# Shaping a minibinder against a Fusarium DUF4996 protein

The target is a DUF4996 domain-containing protein from Fusarium, and the sequence used here may be just one of its domains.

Target sequence: MGIEKQVDFWADLKTELDLASIKANITTQNVPFIARTHLEHDDWREQAKLALDLKPLISEASFRDLSQVDAMKQQFHDAGITLWVNTLDSVASPGFTDSAALEDPDKVWGRLLRAGFSAIQTDEMAALRSFLPALD

The starting design is a 75-residue minibinder: QLPPVIFIGNLDDPPPVSVSTAEYTVVISKDGSEVKIYRNATGEEVSLDDVAAEDPRAARIIRLALRFVRERARR

The site has two parts. The binder's first strand lies along the target strand near Ser118, Ile120 and Gln121, while its second helix covers a largely hydrophobic patch that includes the target's Phe9, Trp10, Ile34, Leu57 and Ile58. Every structure and outcome below is computed, and none is measured. Each mutant is made from, and compared with, the best design so far.

## 1. R57S and R74Y

Problem: Binder Arg57 hydrogen-bonds to target Thr82 and the backbone of Gly80, while Arg74 has no steady partner. What do R57S and R74Y do?

Solution: Predicted affinity decreases, and the starting design stays. The mutant has no reliable pose, so its contacts cannot be read. Serine may be too short to replace arginine's hydrogen bonds.

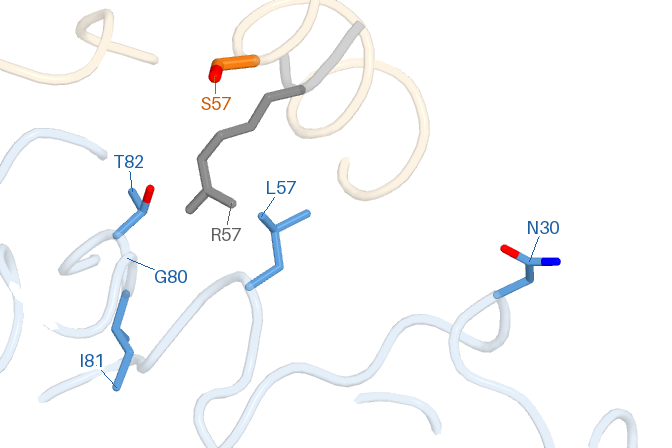
R57S near target Gly80 and Thr82, with the old side chain gray, the new one orange and target residues blue. These views use one predicted model apiece and draw its polar contacts as dashes; a bond that most other predictions lack is treated as absent in the text.

## 2. P14V and V19P

Problem: Neither Pro14 nor Val19, both in a binder loop, touches the target consistently. How do P14V and V19P fare?

Solution: Predicted binding is much stronger, and both substitutions are carried forward. Val14 packs against target Met125, while Pro19 stays out of contact. The binder shifts: its Phe7 reaches target Leu132 and its Ile8 pairs with the backbone of target Ile120, though its Val27 loosens from Met125 and its Arg57 leaves Thr82. Added hydrophobic contact and better strand pairing probably help, but either substitution could be responsible.

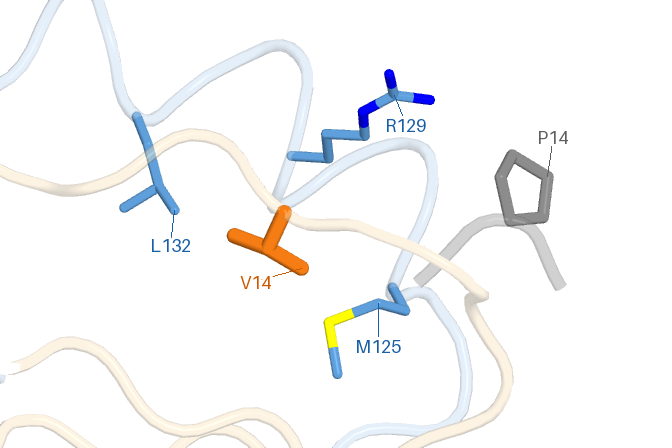
P14V near target Met125, Arg129 and Leu132, with the old binder laid onto the mutant's pose.

## 3. F7K and R60M

Problem: Binder Phe7 sits among target Ile120, Met125, Leu128 and Leu132, and Arg60 grazes target Leu57. What follows from F7K with R60M?

Solution: The modelled interaction gets much weaker, with a different pose. Met60 packs on Leu57. Lys7 forms a backbone hydrogen bond with target Ala119 but keeps only Leu132 of its old neighbors. A charged chain likely suits this greasy pocket poorly.

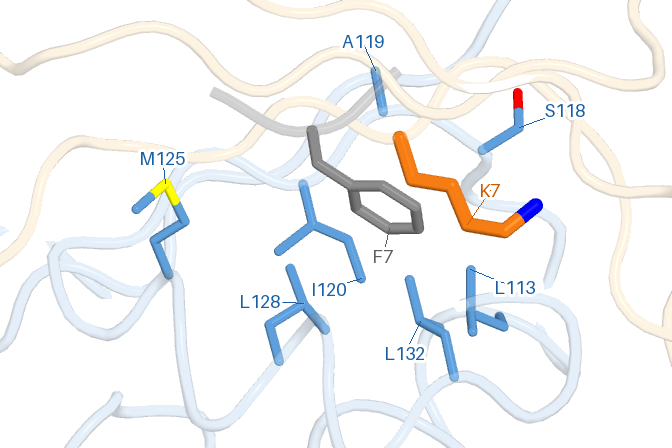
F7K beside target Ile120, Met125, Leu128 and Leu132.

## 4. F68L and V69Y

Problem: Binder Phe68 contacts target Phe9, Trp10, Ile34, Glu60 and Trp84, and Val69 also rests on Trp84. How does the helix respond to F68L and V69Y?

Solution: The pair is expected to reduce affinity sharply. In a shifted pose, Leu68 misses Glu60 and Trp84, and Tyr69 meets target Gln121 instead. Both positions thus abandon Trp84, suggesting that the original shapes fit this aromatic surface better.

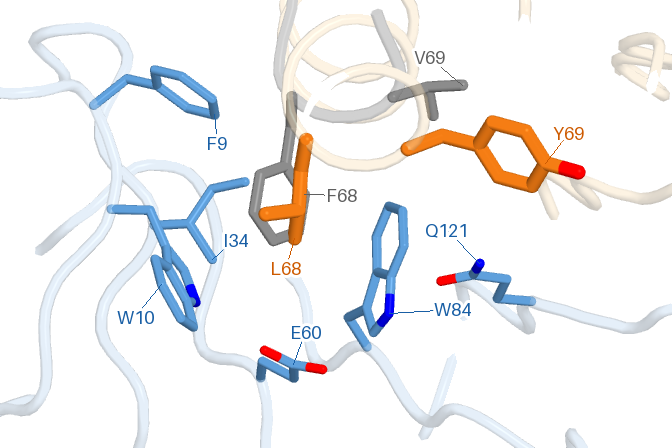
F68L and V69Y with target Phe9, Trp10, Trp84 and Gln121.

## 5. R67Y and F68Y

Problem: Binder Arg67 leans on target Phe9, and Phe68 spans the patch from there to Trp84. What happens with R67Y and F68Y?

Solution: Predicted affinity is about the same, and neither is kept. Tyr67 still touches Phe9, and Tyr68 adds a hydrogen bond to target Glu60. However, binder positions 64, 68 and 71 all lose Phe9, which may cancel the gain.

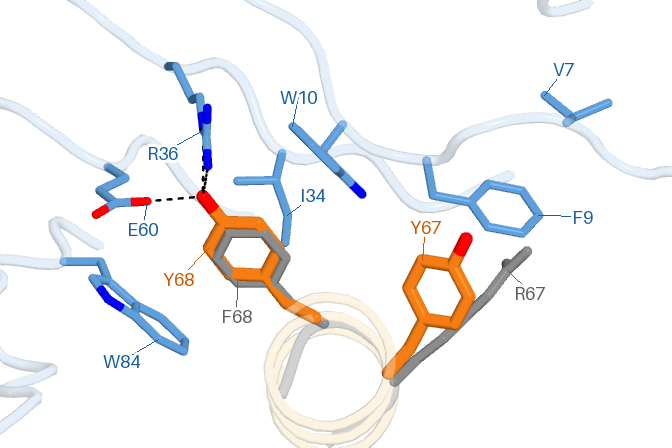
R67Y and F68Y with target Phe9, Trp10, Glu60 and Trp84.

## 6. E71Q and R75T

Problem: Binder Glu71 rests against target Phe9, and Arg75 against Trp10. Do E71Q and R75T alter the picture?

Solution: Predicted binding is essentially unchanged, so the best design so far stands. Gln71 keeps Phe9, Thr75 loses Trp10, and the binder loop at Val14 and Pro16 picks up target Arg129. Neither original charge appears essential.

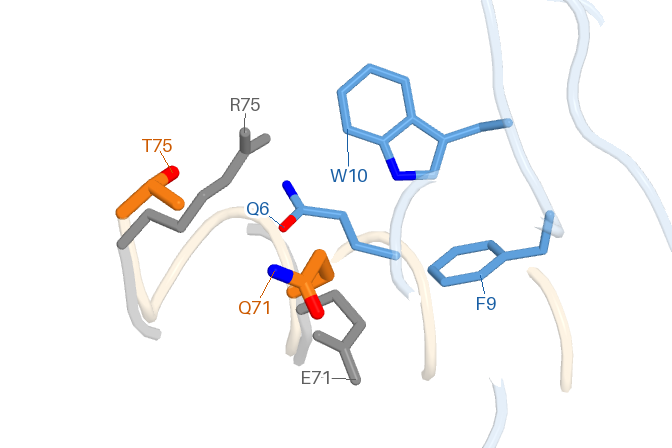
E71Q and R75T near target Gln6, Phe9 and Trp10.

## 7. V69W and R72N

Problem: Binder Val69 touches target Trp84, and Arg72 forms a salt bridge with target Glu60. What comes of V69W and R72N?

Solution: This combination is computed to be highly unfavorable. The binder moves, Trp69 lands on target Gln121, and Asn72 only brushes that residue. The salt bridge is gone, and tryptophan, like tyrosine earlier, may be too bulky for position 69.

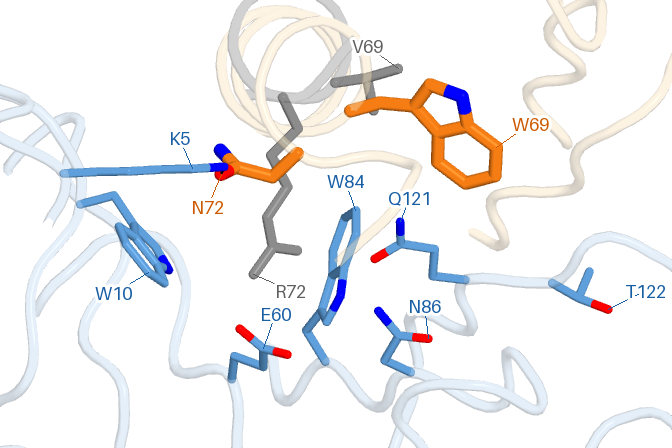
V69W and R72N with target Glu60, Trp84 and Gln121.

## 8. G9F and F68Y

Problem: Binder Gly9 lies lightly against target Thr122 and Met125, while Phe68 covers the patch around target Trp10 and Trp84. What is the effect of G9F with F68Y?

Solution: Predicted affinity falls steeply. The new phenylalanine finds no steady partner, and Tyr68 misses Glu60. As the pose shifts, binder Ile6 loses its backbone pairing with target Ser118. Since F68Y was tolerated in mutant 5, G9F is the likelier cause, perhaps by crowding the strand.

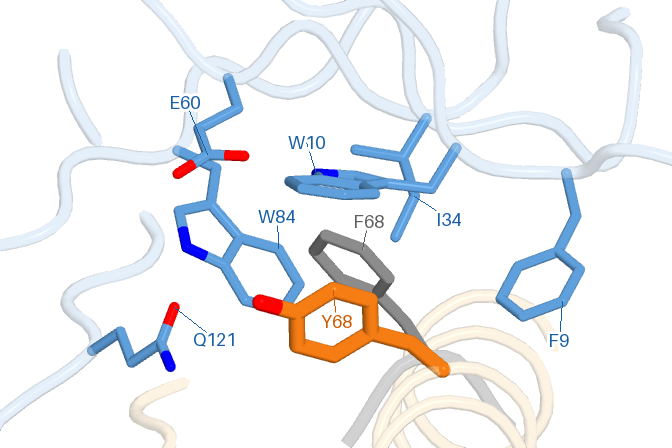
F68Y among target Phe9, Trp10, Ile34, Glu60 and Trp84.

## 9. P4D and R72K

Problem: Binder Pro4 skims target Ser118, and Arg72 pairs with target Glu60. Where do P4D and R72K lead?

Solution: Predicted binding is far weaker. Asp4 has no stable contact, and Lys72 merely grazes target Trp10. The binder shifts, and its Val69 leaves target Trp84. Positive charge alone may not replace arginine's longer reach and forked tip, although losing the rigid proline could also matter.

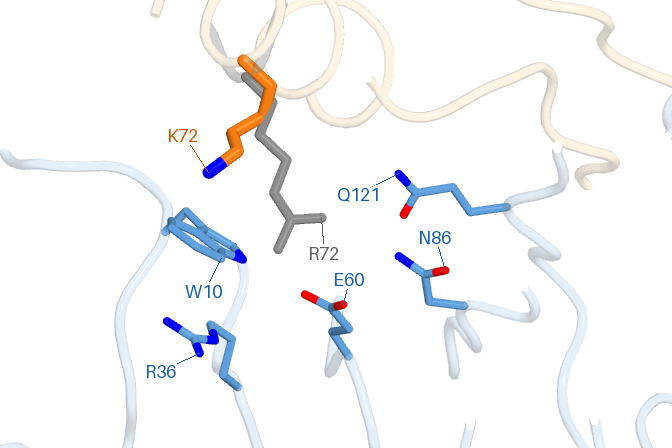
R72K near target Trp10, Arg36 and Glu60.

## 10. T21L and V27S

Problem: Binder Thr21 has no regular partner, and Val27 only skims target Met125. What do T21L and V27S bring?

Solution: These substitutions are expected to enhance affinity, and the mutant becomes the best design so far. Leu21 packs against target Leu135, Ser27 stays marginal, and binder Val14 and Pro15 gain target Leu132. Wider hydrophobic coverage is a plausible explanation, though the substitutions are not tested separately.

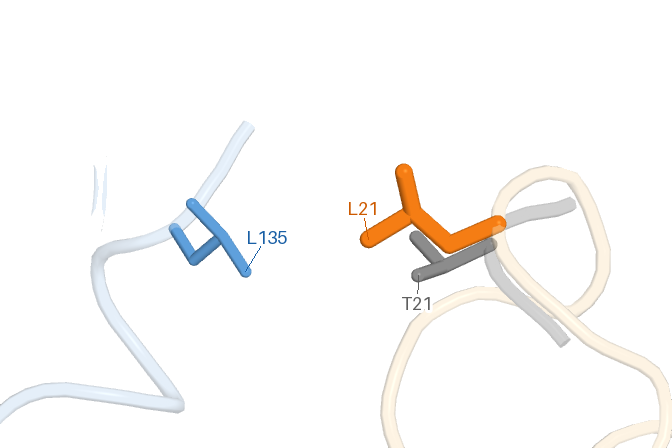
T21L beside target Leu135.

## 11. V5K and F7T

Problem: Binder Val5 packs on target Ser118, and Phe7 occupies the pocket between target Ile120 and Leu132. How does the strand take V5K and F7T?

Solution: Computed affinity drops greatly. Lys5 makes no lasting contact, Thr7 retains only target Leu128, and the binder moves. Threonine is probably too small to fill the pocket.

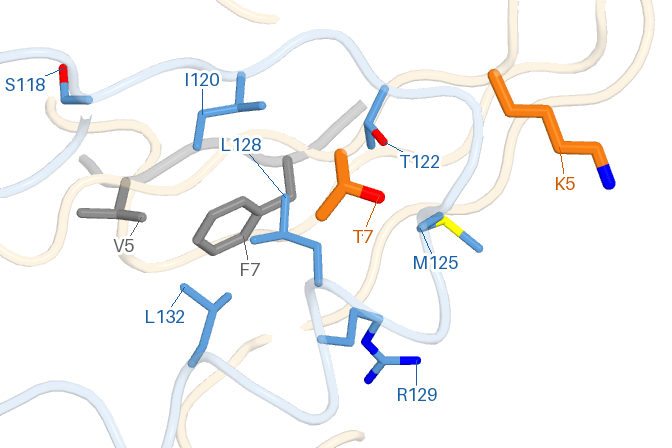
V5K and F7T with target Ser118, Ile120, Leu128 and Leu132.

## 12. F7S and R72A

Problem: Binder Phe7 fills its pocket, and Arg72 bridges to target Glu60. What results from F7S and R72A?

Solution: The pair is computed to be strongly unfavorable, and no dependable pose emerges. Small side chains here presumably give up both the pocket packing and the salt bridge, but their shares cannot be separated.

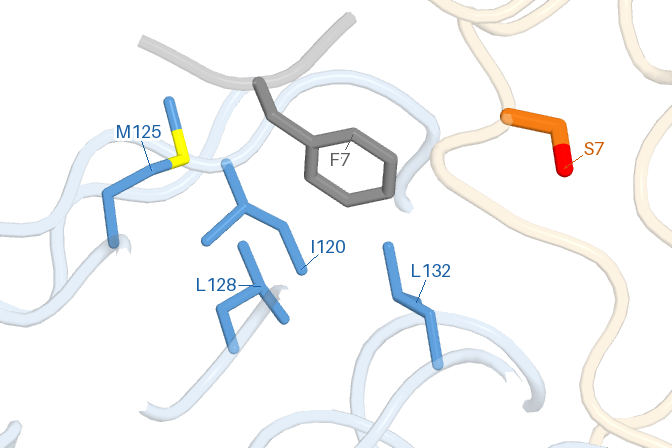
F7S near target Ile120, Met125, Leu128 and Leu132, with the mutant laid onto the earlier design's pose.

## 13. I6A and P15A

Problem: Binder Ile6 pairs with the backbone of target Ser118 and Ile120 and packs on Ala119. Binder Pro15 lies against target Arg129, Leu132 and Pro133. What about I6A and P15A?

Solution: The modelled interaction weakens considerably. Ala6 keeps only the Ile120 hydrogen bond, Ala15 just grazes Arg129, and binder Val14 loses target Met125 and Arg129. Isoleucine favors strands and proline stiffens loops, so alanine may cost shape as well as surface.

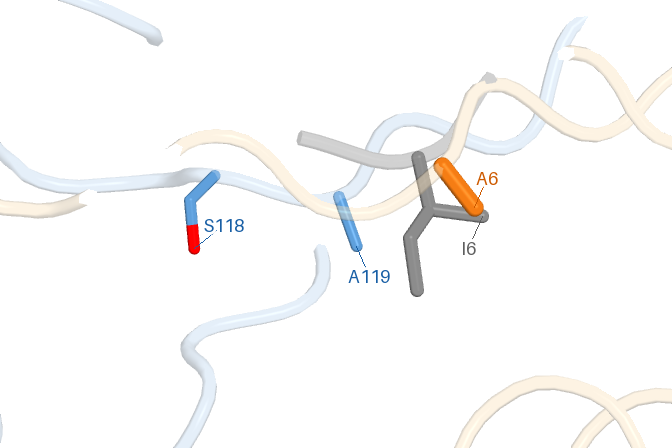
I6A beside target Ser118 and Ala119.

## 14. P4L and I61Y

Problem: Binder Pro4 brushes target Ser118, while Ile61 nestles against target Leu57, Ile58 and Thr82. How do P4L and I61Y compare?

Solution: Predicted binding is weaker. Leu4 remains peripheral. Tyr61 keeps Leu57 and hydrogen-bonds to the backbone of target Gly80, but gives up Ile58 and Thr82, while binder Val14 and Pro15 lose target Leu132. The new polar contact apparently does not repay the lost packing.

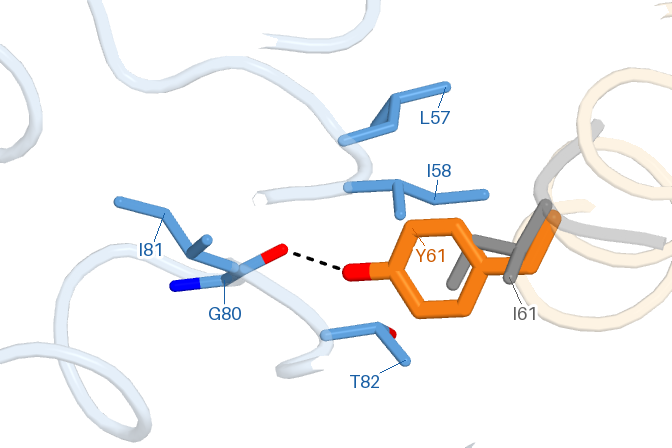
I61Y with target Leu57, Ile58, Gly80 and Thr82.

## 15. D12L and E71D

Problem: Binder Asp12 hovers near target Met125, Ala126 and Arg129, and Glu71 lies on target Phe9 and Trp10. What do D12L and E71D change?

Solution: Predicted affinity decreases markedly. Asp71 keeps Phe9 and hydrogen-bonds to Trp10, but Leu12 finds no partner. The pose shifts, and binder Asp13 loses its backbone hydrogen bond to Arg129. Asp12 may help position the loop, though the contacts leave the cause uncertain.

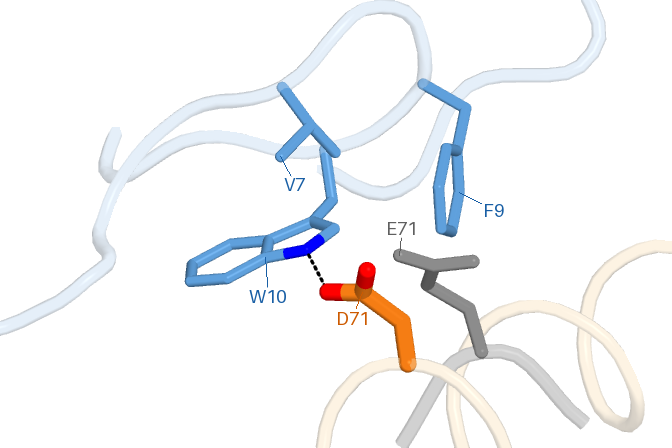
E71D near target Val7, Phe9 and Trp10.

## 16. R60G and R67W

Problem: Binder Arg60 packs against target Leu57, and Arg67 against target Phe9. What happens under R60G and R67W?

Solution: A large loss of affinity is predicted. Trp67 keeps Phe9, but Gly60 scarcely reaches Leu57. The binder shifts, and its Phe7 and Ile8 lose their hold on target Ile120. Glycine may loosen the helix, or tryptophan may push it out of place.

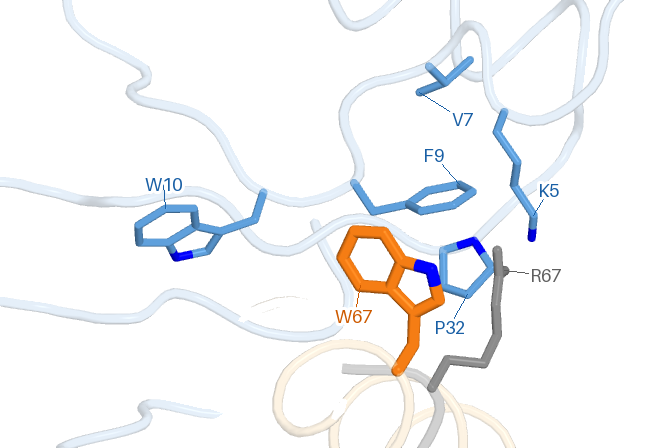
R67W near target Phe9, Trp10 and Pro32.

## 17. R57A and R75V

Problem: Binder Arg57 hydrogen-bonds to the backbone of target Gly80, while Arg75 now has no steady contact. How do R57A and R75V turn out?

Solution: The modelled interaction gets far weaker. Neither new residue engages the target, the pose moves, and binder Glu71 leaves target Trp10. Together with mutant 1 and the tolerated R75T, this suggests that Arg57 anchors one end of the helix.

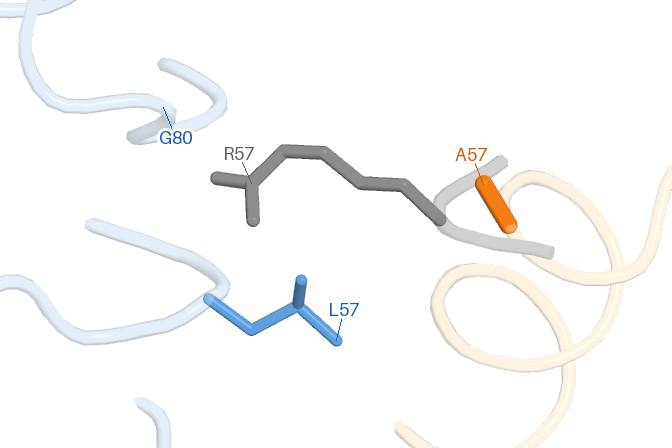
R57A near target Leu57 and Gly80.

## 18. P4D and E71L

Problem: Binder Pro4 sits at the edge of target Ser118, and Glu71 touches target Phe9 and Trp10. What do P4D and E71L produce?

Solution: Predicted binding is much weaker. Leu71 keeps only Phe9, and Asp4 ends up near target Thr122 and Asp123. In this shifted pose, binder Ile8 loses its backbone pairing with Thr122. Every mutant replacing Pro4 fares worse, hinting that it helps set the strand's position, though it never changes alone.

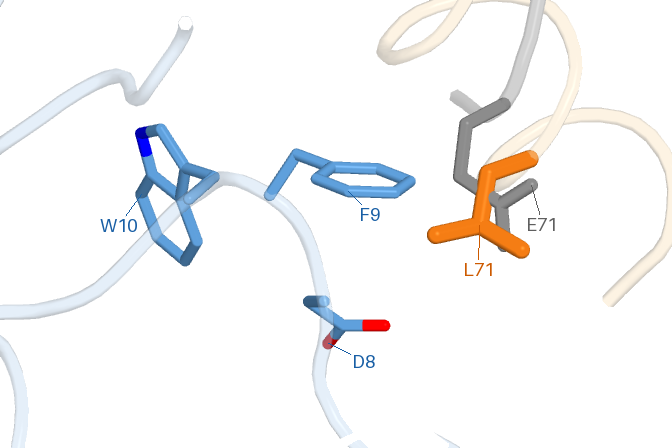
E71L near target Asp8, Phe9 and Trp10.

## What this target wants

The best design overall is mutant 10, carrying P14V, V19P, T21L and V27S. Its modelled interface is confident, and its predicted binding is far stronger than the starting design's.

Final sequence: QLPPVIFIGNLDDVPPVSPSLAEYTVSISKDGSEVKIYRNATGEEVSLDDVAAEDPRAARIIRLALRFVRERARR

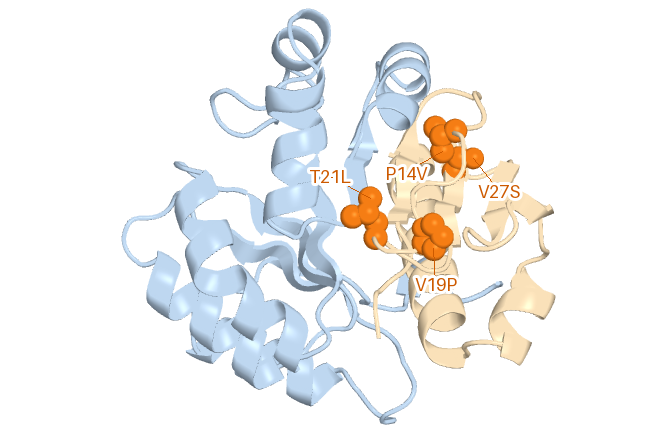
The final complex, with the target pale blue, the binder pale orange and side chains that differ from the start as orange spheres.

The predictions favor a binder strand whose Ile6 and Ile8 pair with the backbone of target Ser118, Ile120 and Thr122, with a large hydrophobic ring at position 7 filling the adjacent pocket. Nonpolar loop residues, Val14, Pro15 and Leu21, extend the binder's coverage from target Met125 to Leu135.

On the binder helix, they favor branched aliphatic side chains at 61 and 64 against target Leu57 and Ile58, an aromatic ring at 68 between target Trp10 and Trp84, and a compact valine at 69. Arginines at 57 and 72 secure the ends, reaching target Gly80 and Glu60.

Because substitutions come in pairs, the cautions are inferences. The predictions argue against small or charged residues at binder position 7, large rings at 9, 61 or 69, alanine at 6 and 15, glycine at 60, and replacing Pro4, Arg57 or Arg72.